Fitting a helical minibinder to a phage protein

An exposed isoleucine sits on a strand of our target, a phage protein, directly beneath the second helix of a 70-residue minibinder. Around it lies a hydrophobic patch bordered by polar residues and loops. All the structures and outcomes we discuss are computed, by predicting each complex and assessing its interface, and none is measured.

Here is the target: MKVTLPKTLDEKVFISPDEMESDKVYSFGPILAAKTNTDGIISVDSRDNDVVPFDDDGAFYEWLSDNNLPVNGELTPYQMQIIIK

And here is the starting binder: SPALERLAAALIGLIQRVEEVMDQVRRDGALSEGEKADQLRALGLIRNNLRQMLAFTIQAIEIERAQQNN

The two are predicted to dock like this:
Amino acid sequence: MKVTLPKTLDEKVFISPDEMESDKVYSFGPILAAKTNTDGIISVDSRDNDVVPFDDDGAFYEWLSDNNLPVNGELTPYQMQIIIK
Amino acid sequence: SPALERLAAALIGLIQRVEEVMDQVRRDGALSEGEKADQLRALGLIRNNLRQMLAFTIQAIEIERAQQNN
């Protein structure tokens, strides 16, 4: 979801990769990811410091699933702060 | 706390890695200027998010240390 409630609410907003927006950063467990303007995704894996590009949200979803990672992402606190502005 | 200090160290390493990849993208002769700009934008968003996470982690460490001293 592009516009989210302030993080002081008890509920967290979870999104699938196809819902990601290009000006936002999301966490999928240990993975930080941002959508490119060409519908690709760049991911950073905090476990091994690996940076991996994906051609589209479908490729990213399949990779998450195949690696037993969460397939629903959470908007980072800093993106929520930017949205409020 | 030792957990916060380990988190800060991990964030520093991630930021360094992202900046290395940004430099690799800048030098990549196989990418068009449009592709470079697009990838650098996404990498920059991630880097800035990590920098903000690091700043919060450092602030939490400083607050924790101040409470121990007072």

That isoleucine is the target's Ile42, and its companions in the patch are Leu32, Ala33, Ala34 and Val44. The binder's first helix runs alongside, past target Ser46, Asn49 and Val51. We compare each mutant with the baseline, the best design so far.

We begin with Leu14 to Phe, Asp38 to Thr, Ala42 to Ile and Gln52 to Arg. On the first helix, Leu14 touches target Ser46 and Asn49. On the second, Asp38 hydrogen-bonds to the target loop at Asn37 and Thr38, Ala42 meets target Ile42, and Gln52 has no regular partner. Predicted binding is sharply reduced. The mutant cannot be placed reliably; crowding or lost hydrogen bonds could be responsible, but we cannot single out a substitution.

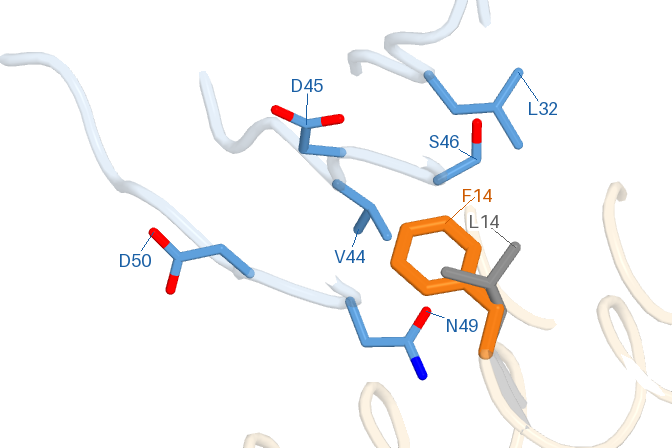
Leu14 to Phe is overlaid on the baseline pose near target Val44, Ser46 and Asn49, with the old side chain gray, the new one orange and target residues blue. In every panel, a dashed line is a polar contact in that particular model; the discussion ignores those that don't recur across predictions.

Next, Gly13 to Ser changes a first-helix residue that only grazes target Asn49. Predicted binding is essentially unchanged, and we keep glycine. The serine does hydrogen-bond to that asparagine, but such a bond may merely replace one to water.

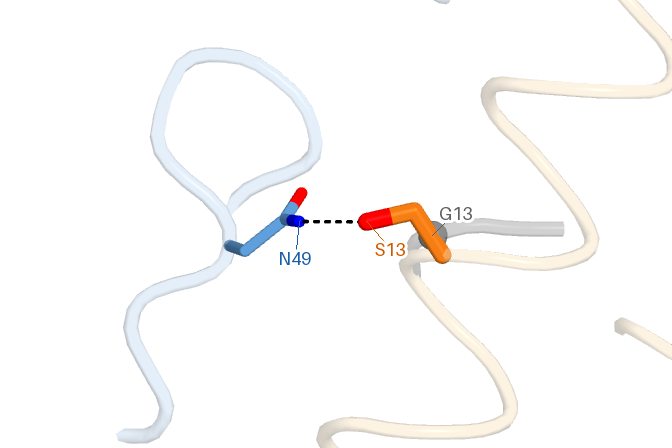
Gly13 to Ser appears beside target Asn49.

Leu7 to Glu puts a charge early in the first helix, where the leucine makes no consistent target contact. This mutant ranks higher and becomes the baseline. The glutamate finds no regular partner either, and binder Asp38 loses its bond to the side chain of target Thr38, so the contacts do not explain the gain.

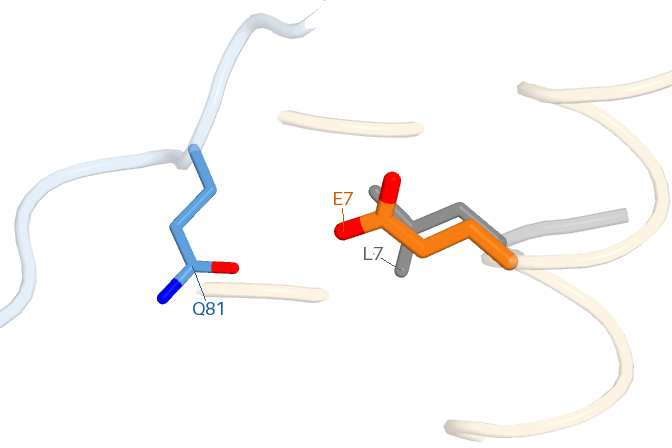
Leu7 to Glu is shown with target Gln81.

Now take Asp38 to Ile. The aspartate rests against target Thr36 and hydrogen-bonds to the Asn37 side chain and the backbone of Asn37 and Thr38. The calculation strongly disfavors the substitution, so aspartate stays. Isoleucine touches Thr36 and Thr38, but its side chain cannot accept hydrogen bonds, which suggests that this loop needs a polar partner.

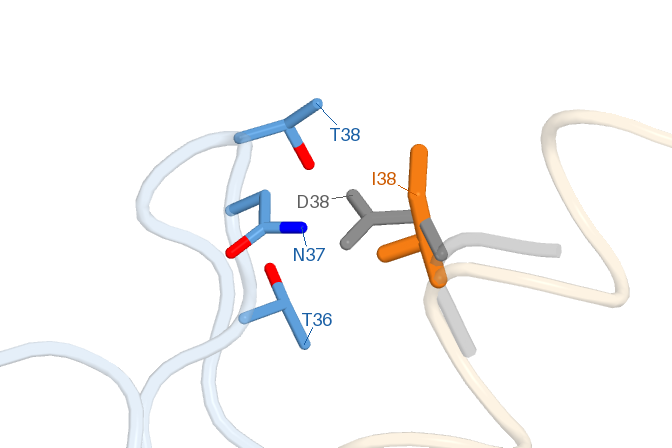
Asp38 to Ile faces target Thr36, Asn37 and Thr38.

Another mutant combines Gly13 to His with three second-helix substitutions: Gln39 to Leu, Asn48 to Phe and Phe56 to Met. Gly13 and Phe56 brush target Asn49 and Tyr78 respectively, Gln39 lies against target Ile42, and Asn48 is unengaged. The ranking hardly moves, and the baseline stands. His13 and Leu39 keep the old partners, Phe48 reaches target Met80, Met56 settles against Tyr78, and binder Asn49 bonds to that tyrosine's backbone. Extra contacts, apparently, need not bring an advantage.

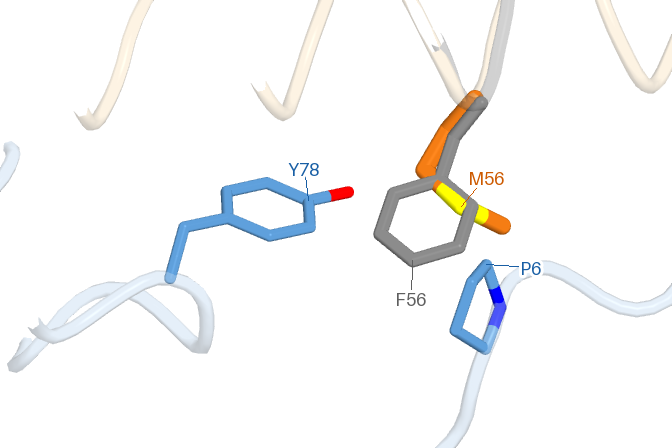
Phe56 to Met is shown near target Pro6 and Tyr78, with the old binder overlaid on the new pose.

Consider Leu14 to Phe, Arg17 to Ala, Arg41 to Pro and Leu45 to Asp. Leu14 touches target Val44, Ser46 and Asn49, and Arg17 shares that asparagine. In the second helix, Arg41 bonds to the backbone of target Ser22 and Lys35, while Leu45 meets Asp23. The set is predicted to impair binding severely, and we drop it. No dependable complex emerges. Proline may disrupt the helix, and the new aspartate may repel target Asp23.

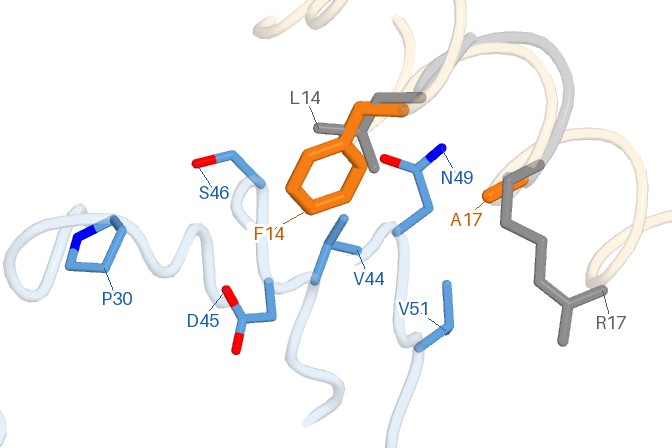
Leu14 to Phe and Arg17 to Ala are overlaid on the baseline pose near target Val44, Ser46, Asn49 and Val51.

What about Phe56 to Met alone, where the phenylalanine just skims target Tyr78? Predicted binding stays about level, and phenylalanine remains. Methionine again makes fuller contact with the tyrosine, perhaps offset by the cost of ordering a flexible side chain.

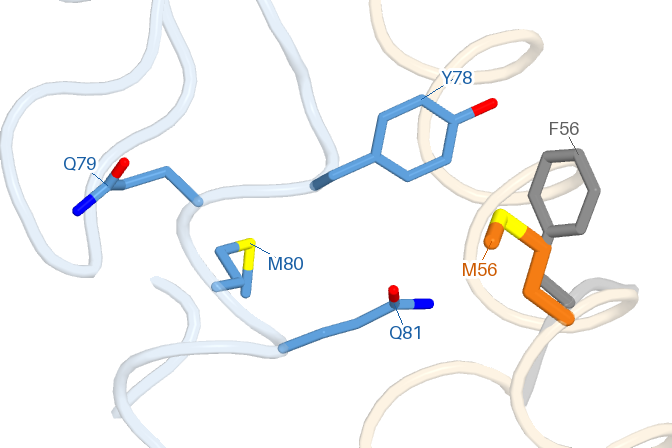
Phe56 to Met appears with target Tyr78, Gln79, Met80 and Gln81.

We turn to Arg41 to Asp, Ile46 to Glu, Asn48 to Leu and Phe56 to Leu. Arg41 bonds to the target backbone, Asn48 is free, and Phe56 skims Tyr78. Ile46 occupies the middle of the patch, touching target Leu32, Ala33, Ala34, Ile42 and Val44. This mutant ranks far lower and is discarded. Its placement is uncertain, but burying a charge in the patch is a likely cost, and reversing the charge at position 41 may add to it.

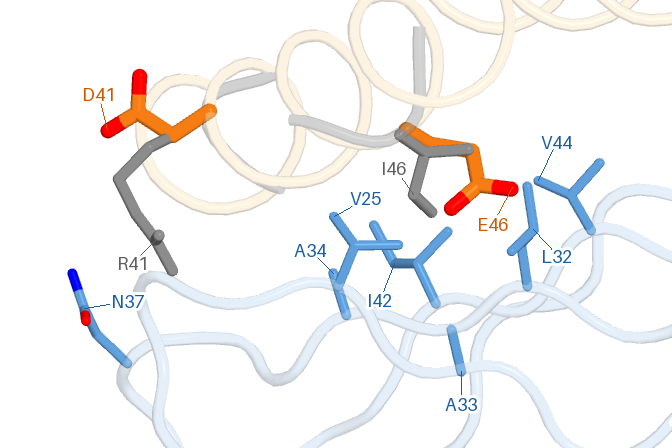
Ile46 to Glu and Arg41 to Asp are overlaid on the baseline pose by target Leu32, Ala34, Asn37, Ile42 and Val44.

Then come Leu14 to Gln, Asp38 to Gln, Gln39 to Asn and Ala42 to Leu. Leu14 lies by target Val44, Asp38 holds the Asn37 loop, and the other two touch target Ile42. Together they are predicted to diminish binding greatly, so the baseline holds. There is no trustworthy arrangement to inspect, though losing the aspartate's hydrogen bonds is again a plausible cause.

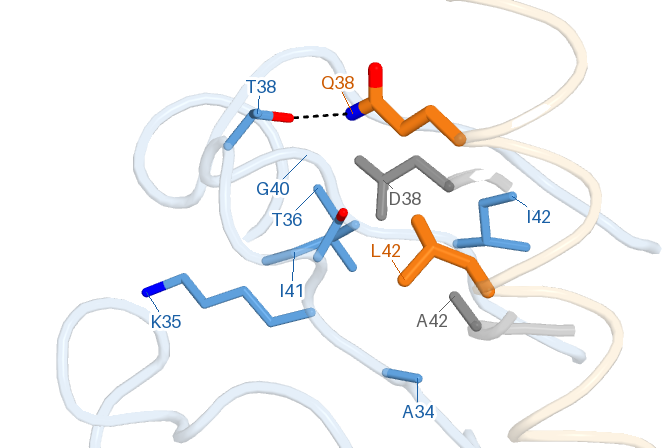
Ala42 to Leu and Asp38 to Gln appear with target Ala34, Thr36, Thr38 and Ile42.

The next mutant carries Val18 to Leu, Ala42 to Glu, Leu50 to Lys and Thr57 to Ser. The first three original residues touch target Val44, Ile42 and Leu32 respectively, while Thr57 has no lasting contact. Predicted binding is heavily reduced, and none is kept. The binder finds no well-defined position, possibly because charged side chains now face hydrophobic ones.

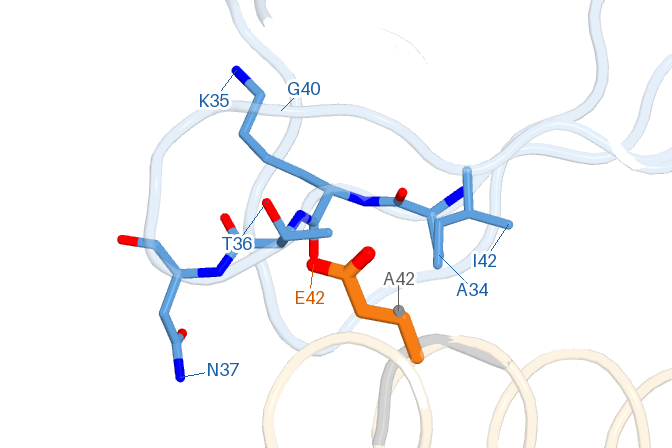
Ala42 to Glu is overlaid on the baseline pose near target Ala34, Thr36 and Ile42.

Along the second helix we now have Gln39 to Arg, Ala42 to Val, Ile46 to Leu and Met53 to Gln. Gln39 and Ala42 touch target Ile42, Ile46 covers the patch, and Met53 lightly meets target Leu32 and Met80. The calculation favors this mutant, our new baseline. Arg39 and Leu46 preserve the old contacts, Val42 adds target Ala34 and Thr36, and Gln53 reaches Tyr78. Elsewhere, binder Asn49 gains target Leu32, while Val18 eases away from target Val44. Valine may fill spare room without crowding, but the credit belongs to the whole set.

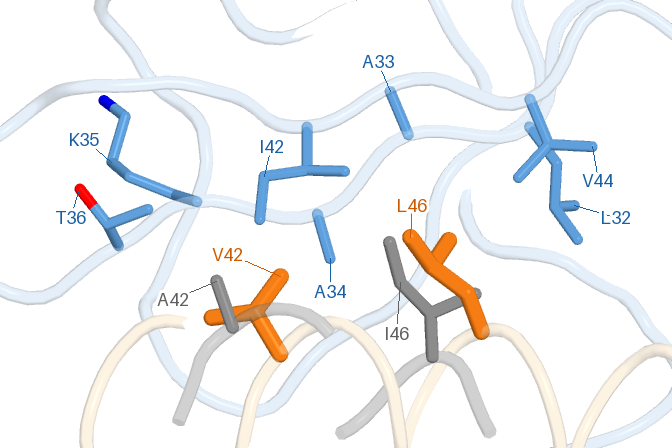
Ile46 to Leu and Ala42 to Val are shown against target Leu32, Ala34, Thr36, Ile42 and Val44.

On this background we revisit Gly13 to Ser, with the glycine still at the fringe of target Asn49. The mutant ranks about equal and is not adopted. Serine only grazes the asparagine here. The backbone of binder Leu14 bonds to it, and Arg17 gains a salt bridge to target Asp50, without evident net benefit.

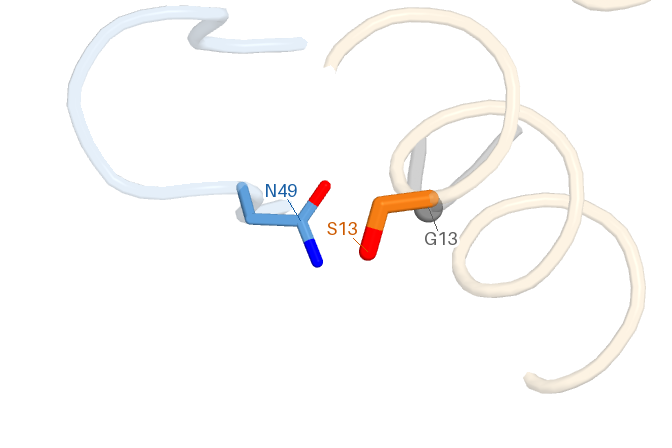
Gly13 to Ser is drawn next to target Asn49.

Gly13 to Ser now joins Asn49 to Ala, Phe56 to Tyr and Asn70 to Gln. The binder's own Asn49 touches target Val25, Leu32 and Tyr78 and hydrogen-bonds to Thr76. Gly13 brushes the target's Asn49, Phe56 now leans on Tyr78, and the terminal Asn70 is unengaged. This combination is predicted to improve binding, and we carry it forward. Ala49 meets target Pro77, Tyr56 stays on Tyr78, and Ser13 and Gln70 add no contacts. On the first helix, Arg6 gains target Ile84, and Glu7 and Leu11 gain Ile82. The smaller alanine may let the target's C-terminal stretch settle closer, although no mutant tests it alone.

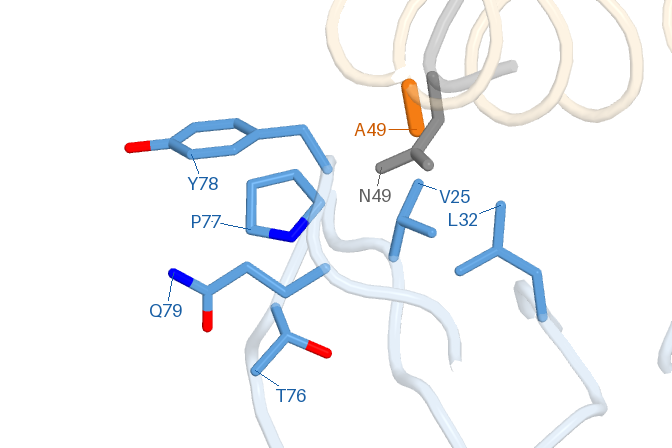
Binder Asn49 to Ala appears among target Val25, Leu32, Thr76, Pro77 and Tyr78.

Now consider Val18 to Ile, Arg39 to His, Ala49 to Tyr and Tyr56 to Phe. Val18 skims target Val44 and Val51, and the others touch target Ile42, Pro77 and Tyr78 respectively. The mutant ranks much lower, leaving the baseline in place. Ile18 reaches Val44, His39 keeps Ile42, and Tyr49 meets target Leu32, Thr76 and Tyr78. But Phe56 leaves Tyr78, and the first helix loses Ile82 and Ile84. Bulk at position 49 may be pushing that terminal stretch away.

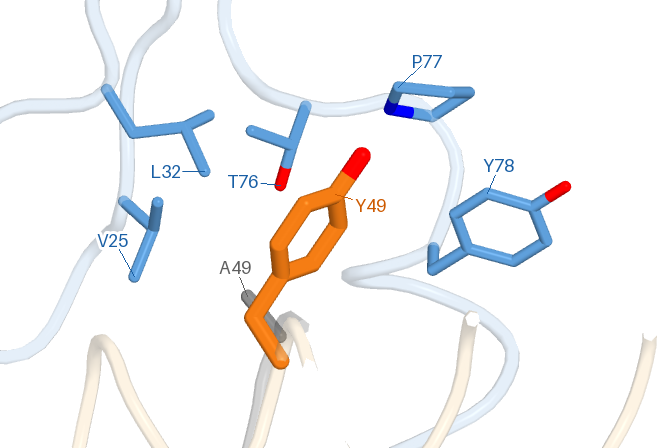
Ala49 to Tyr is shown with target Leu32, Thr76, Pro77 and Tyr78.

Another set is Leu11 to Ile, Arg17 to Gln, Val18 to Met and Asp38 to His. Leu11 touches target Ile82, Arg17 pairs with Asp50, Val18 skims Val44 and Val51, and Asp38 bonds to Asn37. Predicted binding is greatly reduced, and we set the mutant aside. Its binding geometry is unresolved, but removing both the salt bridge and the loop-binding aspartate could account for the fall.

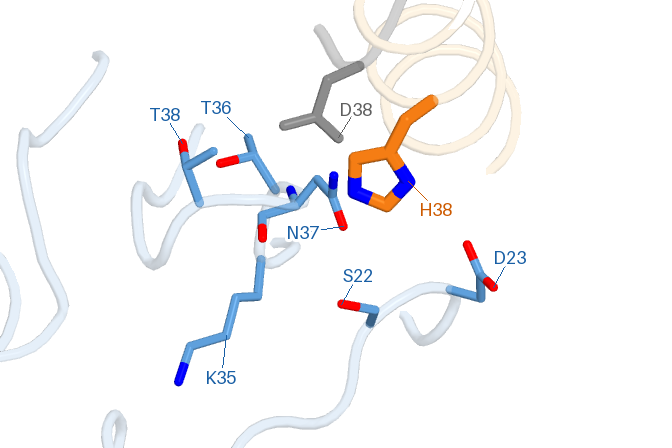
Asp38 to His appears near target Thr36, Asn37 and Thr38.

Leu46 to Trp enlarges the residue covering target Leu32, Ala33, Ala34, Ile42 and Val44. It is predicted to impair binding drastically, so leucine stays. No convincing complex forms in the model, probably because the large ring cannot fit between helix and strands.

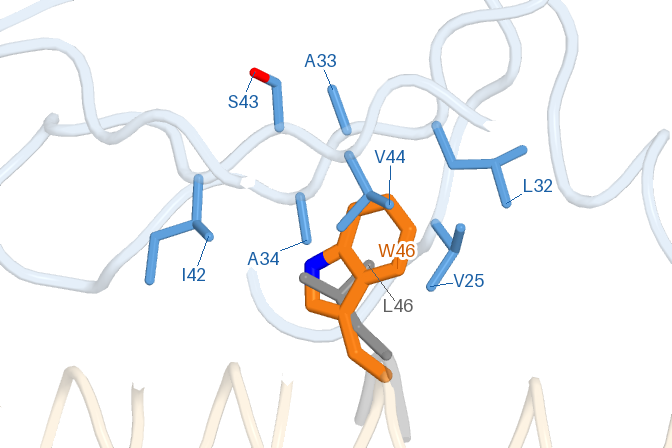
Leu46 to Trp is drawn with target Leu32, Ala33, Ala34, Ile42 and Val44.

The best design overall is therefore the mutant that introduces Ala49, and it ranks far higher than the start, with a confidently predicted interface: SPALEREAAALISLIQRVEEVMDQVRRDGALSEGEKADRLRVLGLLRNALRQQLAYTIQAIEIERAQQNQ

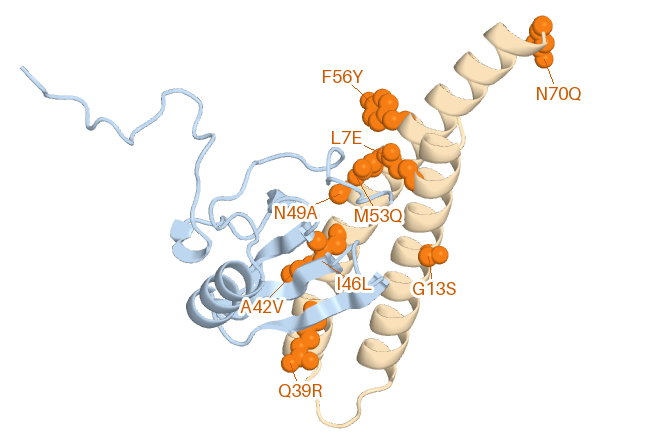
The final complex shows the target in pale blue and the binder in pale orange, with side chains that differ from the start as orange spheres.

So what does this target want? At the center, the predictions favor a medium-sized aliphatic residue, leucine or isoleucine, at binder position 46, supported by a compact Val42 and by Leu43 and Leu50. At the edge, they favor Asp38 hydrogen-bonding to the target's Asn37 loop. The best design also keeps Leu14 against target Val44, and pairs Arg17 and Arg41 with target Asp50 and Asp23, though these are never tested singly.

Toward the target's C-terminus, the favored combination has a small Ala49 against Pro77, Gln53 and Tyr56 against Tyr78, and the first helix reaching Ile82 and Ile84. Serine at position 13 or methionine at 56 offers little alone. The clearest things to avoid are tryptophan at 46 and a hydrophobic replacement for Asp38. Less directly, the combined mutants argue against bulk at 42 or 49, proline within the second helix, and charges buried in the hydrophobic patch.